Some protein surfaces are greasy and some are charged, but this one is both at once. Exposed arginines sit on a helix beside an aromatic ring and small nonpolar side chains, while acidic residues lie on nearby strands and loops. A binder has to cover the nonpolar patches without stranding a charge against them, and it has to put the right sign of charge opposite each charged residue. The target is the endoribonuclease YbeY from a Deltaproteobacteria bacterium, a member of a family known for its role in ribosomal RNA maturation. Every structure and every outcome described here is computed; nothing has been measured at the bench.

Target sequence, YbeY: MRFTLHASRFTLGMPLQIHHSKSSQTISRGLRPCLEELLTCSGRGEAFLELSFVGRARMRSLNRAYLGHDRVTDVLSFPLDVQKPRRGAPWHLGEVVICTEVARGQAREAGRRVIAQILRLAIHGFVHLHGLDHEAGPQEAARFHRLEAKYLRHLHRKKFREVPSWDGSLQL

Starting binder, a small helical protein: SVEELAEKVRKEYPEAYMLHRGYRIIEENYPELAEKAEKILKENRKASNREKAKKLAELIEEAQ

Predicted starting complex, target first:
Amino acid sequence: MRFTLHASRFTLGMPLQIHHSKSSQTISRGLRPCLEELLTCSGRGEAFLELSFVGRARMRSLNRAYLGHDRVTDVLSFPLDVQKPRRGAPWHLGEVVICTEVARGQAREAGRRVIAQILRLAIHGFVHLHGLDHEAGPQEAARFHRLEAKYLRHLHRKKFREVPSWDGSLQL
Amino acid sequence: SVEELAEKVRKEYPEAYMLHRGYRIIEENYPELAEKAEKILKENRKASNREKAKKLAELIEEAQ
């Protein structure tokens, strides 16, 4: 069975959907062009990605329900289609879930802008959606880290101000 | 309308709305199902995320 391109493109509308409270609207606006560029440069420009900002209680519930870890964490990633589907089916990368309260604390500790810290977490989650797992051994961890760094360098070259190095501490 | 479009997408492409958001939808809108949802996820921890999303969508549909 084939999905109609009109229904898929129109109804899913935007390859990147960011789910947030009103208080995170400015962060969402800043992140969108960065993540859209990463989707494009990675060959995923027609794929769908969901990014959600949640509080501590919801993050703890998700971490417990899906991973069995009853604690808050900073980012969770839920891969769906690691490989591009055949026959024009929608390509759903999955979801990245970020705890904004934890991210704000991490930004303060690092002397980093909040948007820069959230971008780092989003890139971390995005690399997980490629099917990479930094806990799967030293070689895969190195591949994971190299890809994270590659995406940060790419955004820096493209003059995205949200990159952590924009705050005057570029360390590529 | 946006609501009519969102409902159509939910029916035709449930993965777009029920991926890992399914548990959050249950916590937010169907809290009485939360224990059952968590049990489903625990019993299906090795299943694909697509299959987990389907099972949570089915749970919500049964409650309606």

In the starting model, helix 2 of the binder does much of the work. Its Glu27 and Glu28 form salt bridges with the target's Arg58, and Tyr23 lies against target Leu62, Ala65 and Tyr66. Helix 3 brings Leu41 to target Ala65 and Tyr66, and helix 4 adds contacts near target Pro79 and Asp81. This starting binder is the first baseline. Each design below changes the current baseline, which is replaced only when a design is predicted to be better.

The first design carries Arg45Leu, in the loop between helices 3 and 4. In the baseline, the Arg45 side chain hydrogen-bonds to the backbone of target Ala65. With leucine there, the modelled interaction gets weaker, and the baseline stays. The model settles on no reliable placement for the variant, so its new contacts are unknown. A likely reason is that leucine cannot form the hydrogen bond that arginine makes.

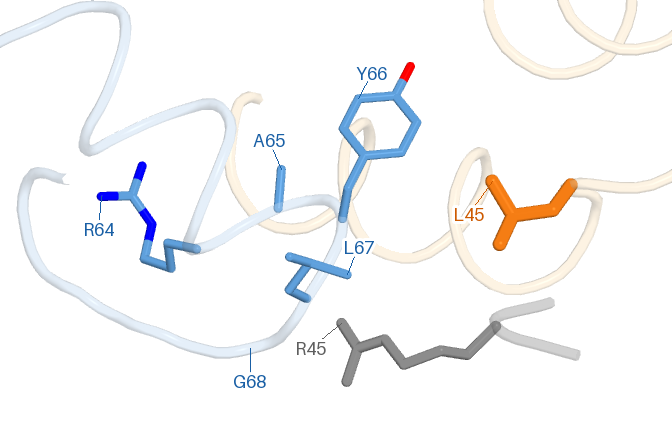
Arg45Leu near target Ala65 and Tyr66, with the old side chain in gray, the new one in orange and the target in blue, the variant being laid onto the earlier pose. The close-ups each come from a single predicted structure, whose polar contacts are dashed; some don't hold up in repeat predictions, and the text doesn't count them.

Next comes Glu38Asp, on helix 3. Glu38 forms a salt bridge with target Arg64 and also lies against target Ala65. The edit is predicted to impair binding, so glutamate is kept. Again the variant's position is too uncertain to read contacts from. Aspartate has the same charge but a shorter side chain, which perhaps reaches Arg64 less well.

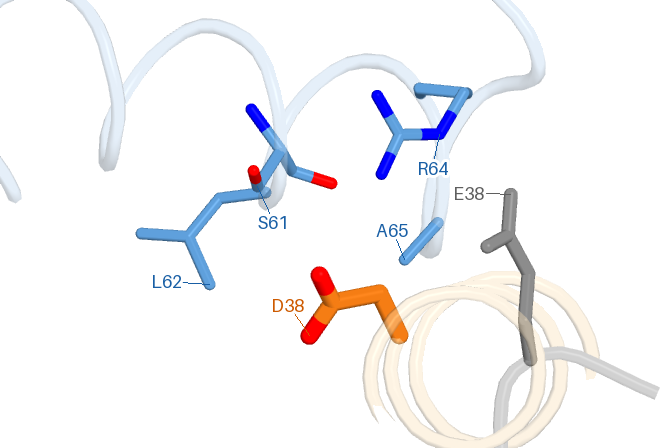
Glu38Asp near target Arg64 and Ala65, with the variant laid onto the earlier pose.

Tyr13Leu alters the loop after helix 1, where Tyr13 has no lasting contact with the target. Predicted affinity decreases, and the tyrosine remains. The variant has no trustworthy pose, and since the old residue touches nothing steadily, the contacts do not explain the loss.

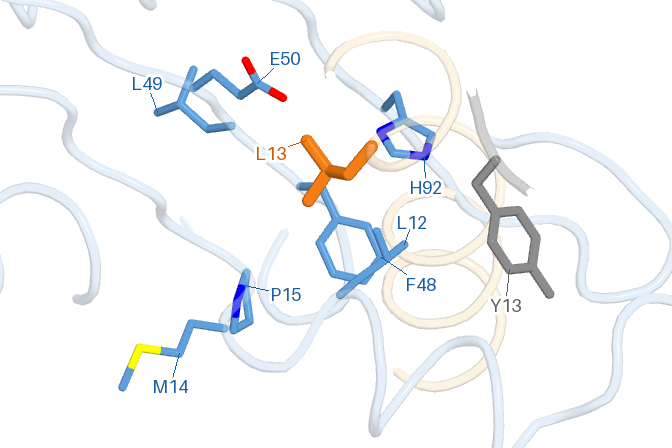
Tyr13Leu with target Leu12, Pro15 and His92 nearby, the variant laid onto the earlier pose.

Arg50Met is on helix 4, where Arg50 forms a salt bridge with target Asp81. Computed binding goes down, and the baseline is unchanged. The model offers no dependable contacts for the methionine. Methionine is uncharged and cannot pair with Asp81, which probably accounts for at least part of the drop.

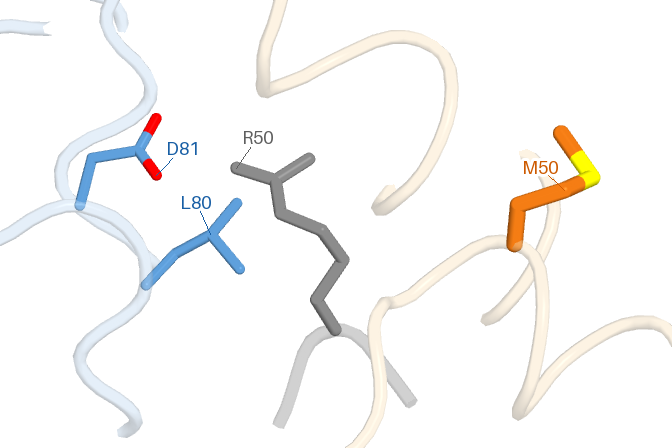
Arg50Met beside target Leu80 and Asp81, with the variant laid onto the earlier pose.

His20Gly removes a whole side chain from helix 2. His20 sits against target Phe78 and Glu95. The predicted effect is positive, and His20Gly becomes part of the baseline. Gly20 now hydrogen-bonds to target Glu95 through its own backbone. Elsewhere, Arg24 gains contact with target Val54, and the Arg45 side chain bonds to the backbone of target Tyr66. The smaller residue may simply suit a tight spot.

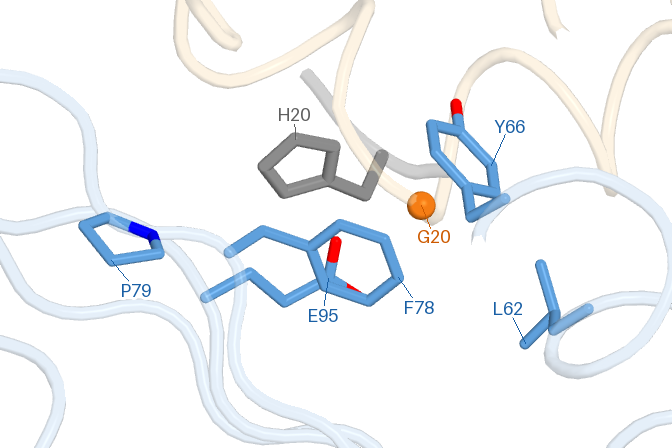
His20Gly near target Phe78 and Glu95.

On this new baseline, Glu15Lys reverses a charge in the loop before helix 2, where Glu15 rests against target Leu80. Predicted affinity stays about the same, so the edit is not carried forward. Lys15 has no steady contact with the target, while Arg45 gains a hydrogen bond to the backbone of target Ala65. Leu80 is nonpolar and offers no charge to either residue, which may be why the swap matters so little.

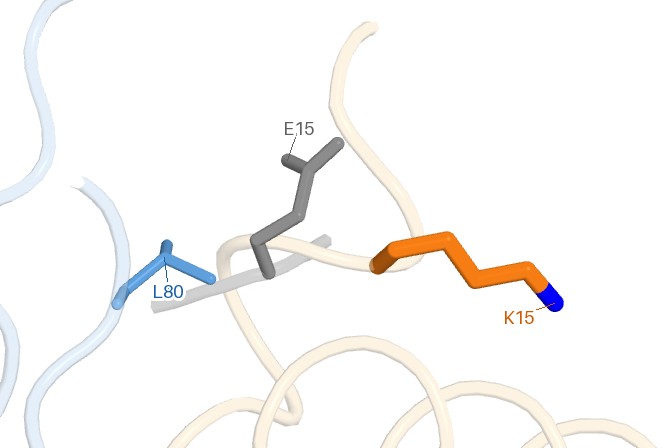
Glu15Lys near target Leu80.

Arg50Met is then tried in the new context. Arg50 still pairs with target Asp81, and it now lies against target Leu80 as well. The modelled interaction gets much weaker, and arginine stays. No confident arrangement emerges for Met50. Methionine could in principle still touch Leu80, so the missing positive charge opposite Asp81 is the more likely problem.

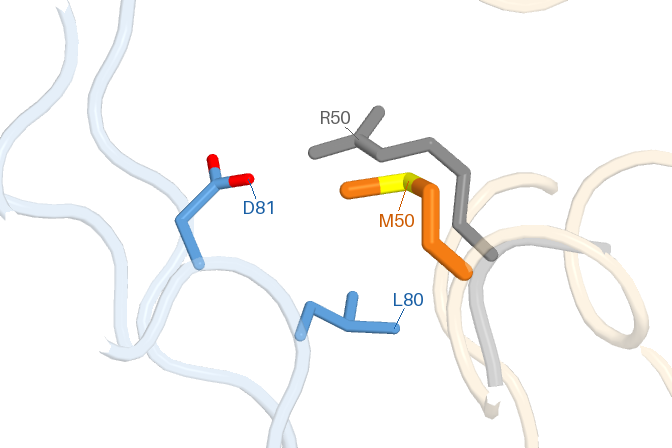
Arg50Met on the glycine-bearing baseline, with target Leu80 and Asp81.

Leu56Gln sits further along helix 4, where Leu56 makes only marginal contact with target Tyr66. The edit is predicted to impair binding severely, and it is dropped. The variant's pose cannot be trusted. So slight a contact does not explain so large a loss; the leucine may matter more within the binder itself, though the contacts cannot show that.

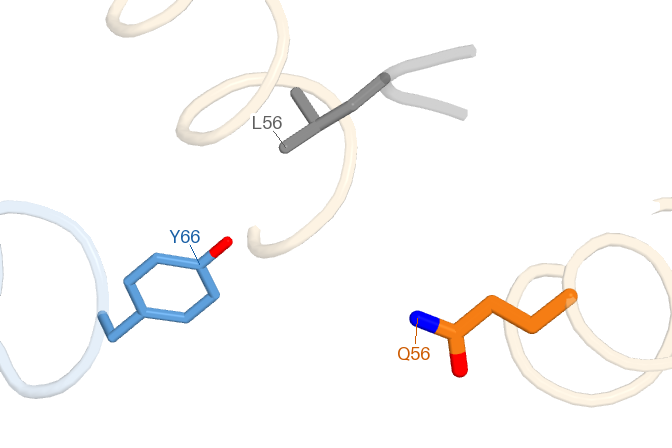
Leu56Gln near target Tyr66, with the variant laid onto the earlier pose.

Arg50Ile puts a branched nonpolar residue where Arg50 bridges to target Asp81 and covers target Leu80. Computed binding goes down sharply, and the baseline keeps its arginine. As with methionine, the model gives no firm position for the new side chain. Isoleucine also lacks the charge to pair with Asp81, so the same explanation is plausible.

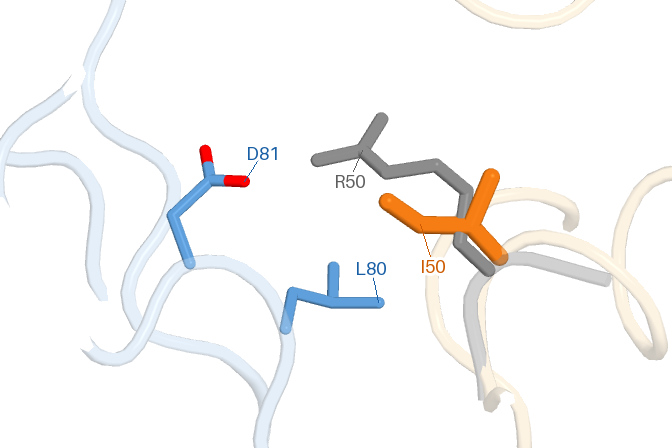
Arg50Ile beside target Leu80 and Asp81.

Arg45Trp returns to the loop between helices 3 and 4. In the current baseline, the Arg45 side chain bonds to the backbone of target Tyr66 and lies against target Leu67. The predicted effect is negative, and the edit is set aside. Trp45 finds no steady contact, and Arg50 loses its contact with target Leu80. Leucine failed to help here too, and neither residue can replace the hydrogen bond that arginine's side chain makes to the target backbone.

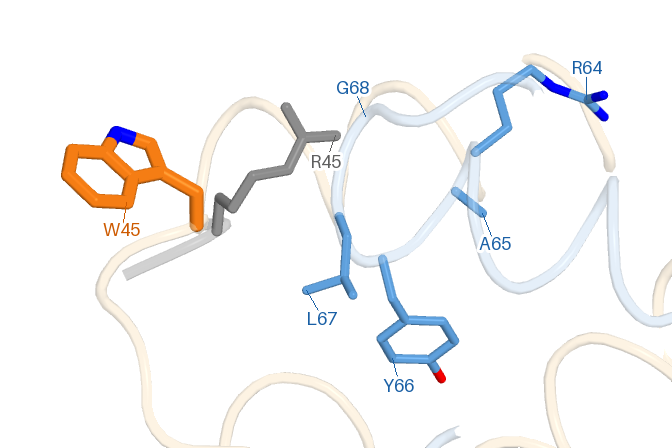
Arg45Trp near target Tyr66 and Leu67.

Gly20Met puts a long side chain back on helix 2, where Gly20 bonds to target Glu95 through its backbone. Predicted affinity decreases by a large margin, and glycine stays. There is no reliable pose to inspect. Probably the added bulk is hard to fit at this position.

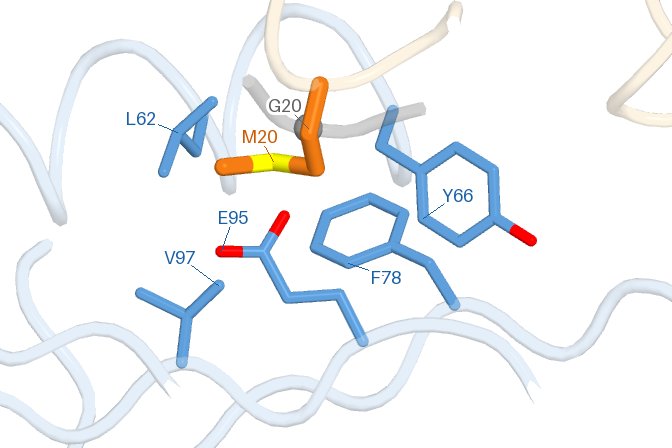
Gly20Met near target Phe78, Glu95 and Val97.

Lys52Pro changes helix 4 at a point where Lys52 lies along target Tyr66. The modelled interaction gets weaker, and lysine is retained. Pro52 has no steady contact, and the whole binder shifts. Arg45 gains contact with Tyr66, and Arg50 reaches the backbone of target Pro90, but Leu19 loses its backbone hydrogen bond to Tyr66, and Tyr23 no longer touches that ring. Proline tends to disrupt helices, which may underlie the shift.

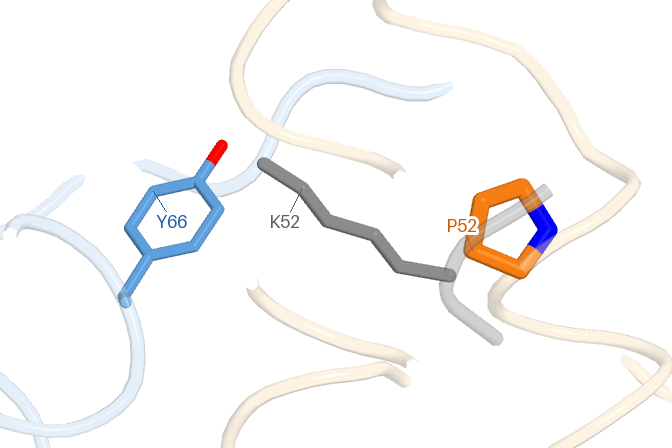
Lys52Pro near target Tyr66.

Arg24Met is on helix 2. Arg24 has mixed surroundings: it pairs with target Glu95, hydrogen-bonds to target Ser52 and touches target Val54 and Leu62, yet it also sits close to the like-charged target Arg58. The edit is predicted to improve binding, and the baseline becomes His20Gly + Arg24Met. Met24 keeps the contacts with Arg58 and Leu62 but gives up the salt bridge. Removing a positive charge beside Arg58 may more than repay that loss.

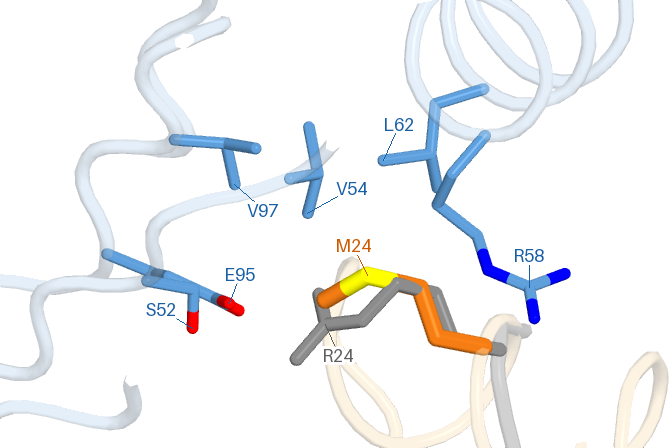
Arg24Met near target Arg58, Leu62 and Glu95.

Gly20Phe tests an aromatic ring where Gly20 makes its backbone hydrogen bond to target Glu95. Computed binding goes down steeply, and glycine stays in the baseline. The model cannot place Phe20 with confidence. Phenylalanine, like methionine, is far larger than glycine, so a shortage of room again fits the result.

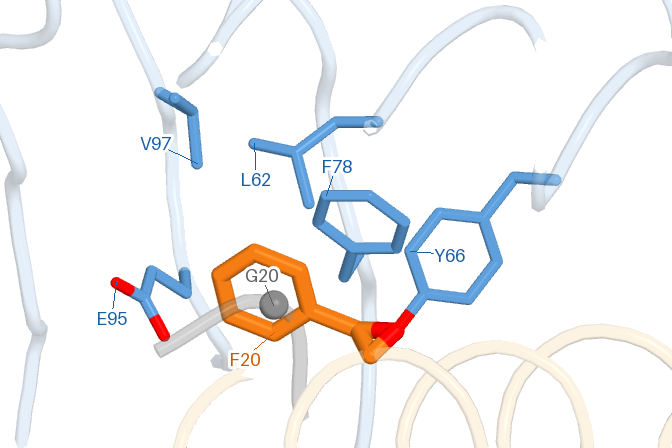
Gly20Phe near target Phe78, Glu95 and Val97.

Tyr13Leu comes up again, now on the improved baseline, where Tyr13 still has no steady contact with the target. This time the modelled interaction is essentially unchanged, and tyrosine is kept. The pose shifts, and Leu13 rests against target Pro90. A nonpolar contact of this kind is reasonable, but the contacts do not show why the same edit is costly in one context and neutral in another.

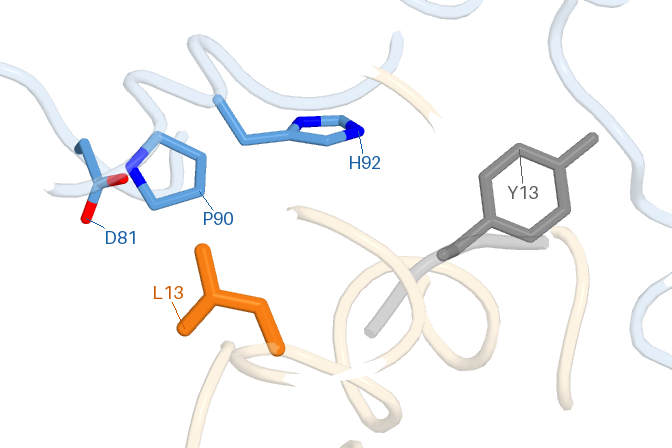
Tyr13Leu near target Pro90 and His92, with the old binder laid onto the new pose.

Leu41Lys places a charge on helix 3, where Leu41 covers target Ala65 and Tyr66. The edit is predicted to weaken binding greatly, so leucine remains. Lys41 still touches Ala65 and hydrogen-bonds to its backbone, but the pose shifts and Tyr23 loses contact with target Leu62. A charged side chain is probably a poor match for this largely nonpolar patch.

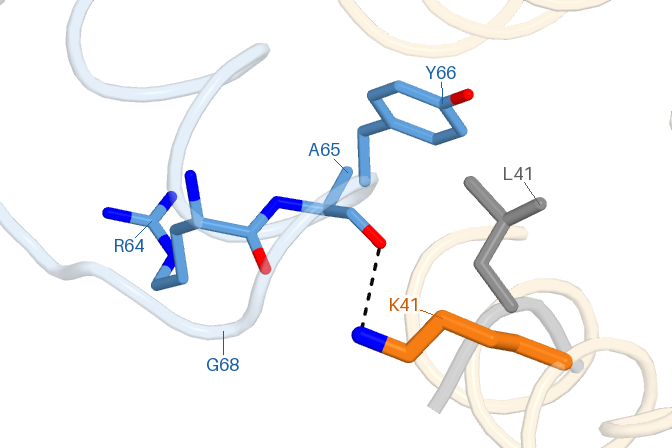
Leu41Lys near target Ala65 and Tyr66.

Met18Ser lies in the loop just before helix 2, where Met18 only grazes target Tyr66. Predicted affinity increases, and the edit joins the baseline. Ser18 hydrogen-bonds to target Glu50 and sits against target Glu95. The pose shifts too: Arg21 gains a salt bridge with Glu50, and Asn49 a hydrogen bond to Tyr66, while Leu41 loses its contact with that ring. A small polar residue plausibly suits this acidic corner better than methionine, though the shift makes its own share hard to judge.

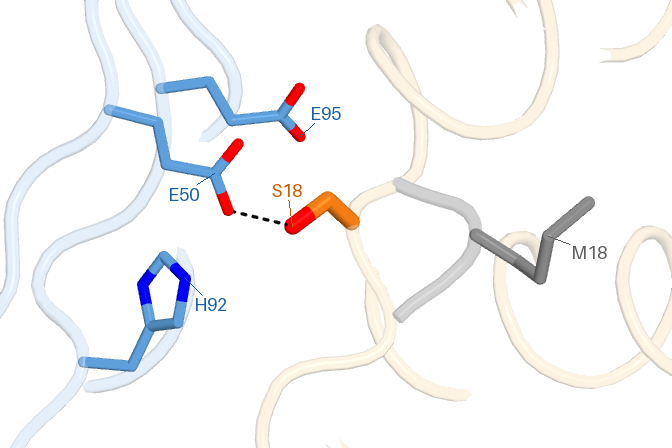
Met18Ser near target Glu50 and Glu95, with the old binder laid onto the new pose.

The best design overall is therefore Met18Ser + His20Gly + Arg24Met, and it is predicted to bind far better than the starting binder.

Sequence of the best design: SVEELAEKVRKEYPEAYSLGRGYMIIEENYPELAEKAEKILKENRKASNREKAKKLAELIEEAQ

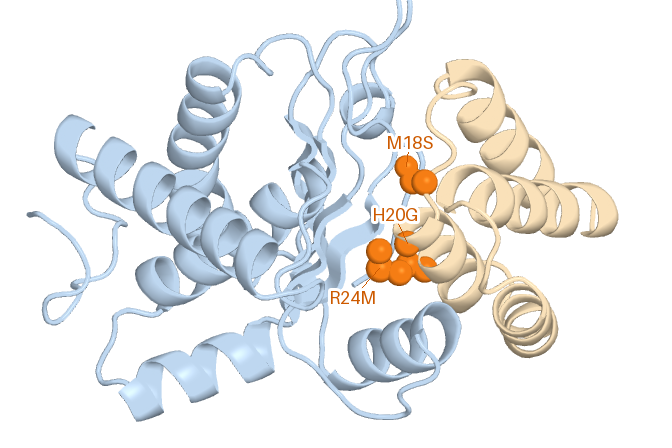
The whole complex, with the target in pale blue, the binder in pale orange and the side chains that differ from the start as orange spheres.

What does this target want from a binder? The predictions favor a helix 2 that comes close to the strands carrying Glu50 and Glu95. They favor glycine at position 20, where histidine does less well and methionine or phenylalanine much worse. At 24, beside target Arg58, they favor an uncharged, nonpolar side chain over arginine. At 18 they favor a small polar one, with some doubt because the pose moves.

Charge matters where it has a partner. Position 50 calls for arginine opposite target Asp81, and position 45 for an arginine whose side chain can bond to the target's backbone; the nonpolar replacements tried at each are all predicted to be worse. Position 38 favors glutamate, facing target Arg64, over the shorter aspartate. Glu27 and Glu28 pair with target Arg58 in the model, but no edit tests them.

Position 41 should stay nonpolar against target Ala65, and proline is best avoided at 52. Leucine at 56 also seems worth keeping, for reasons the contacts leave open. Position 15 tolerates a reversed charge, and the verdict on leucine at 13 depends on the rest of the design.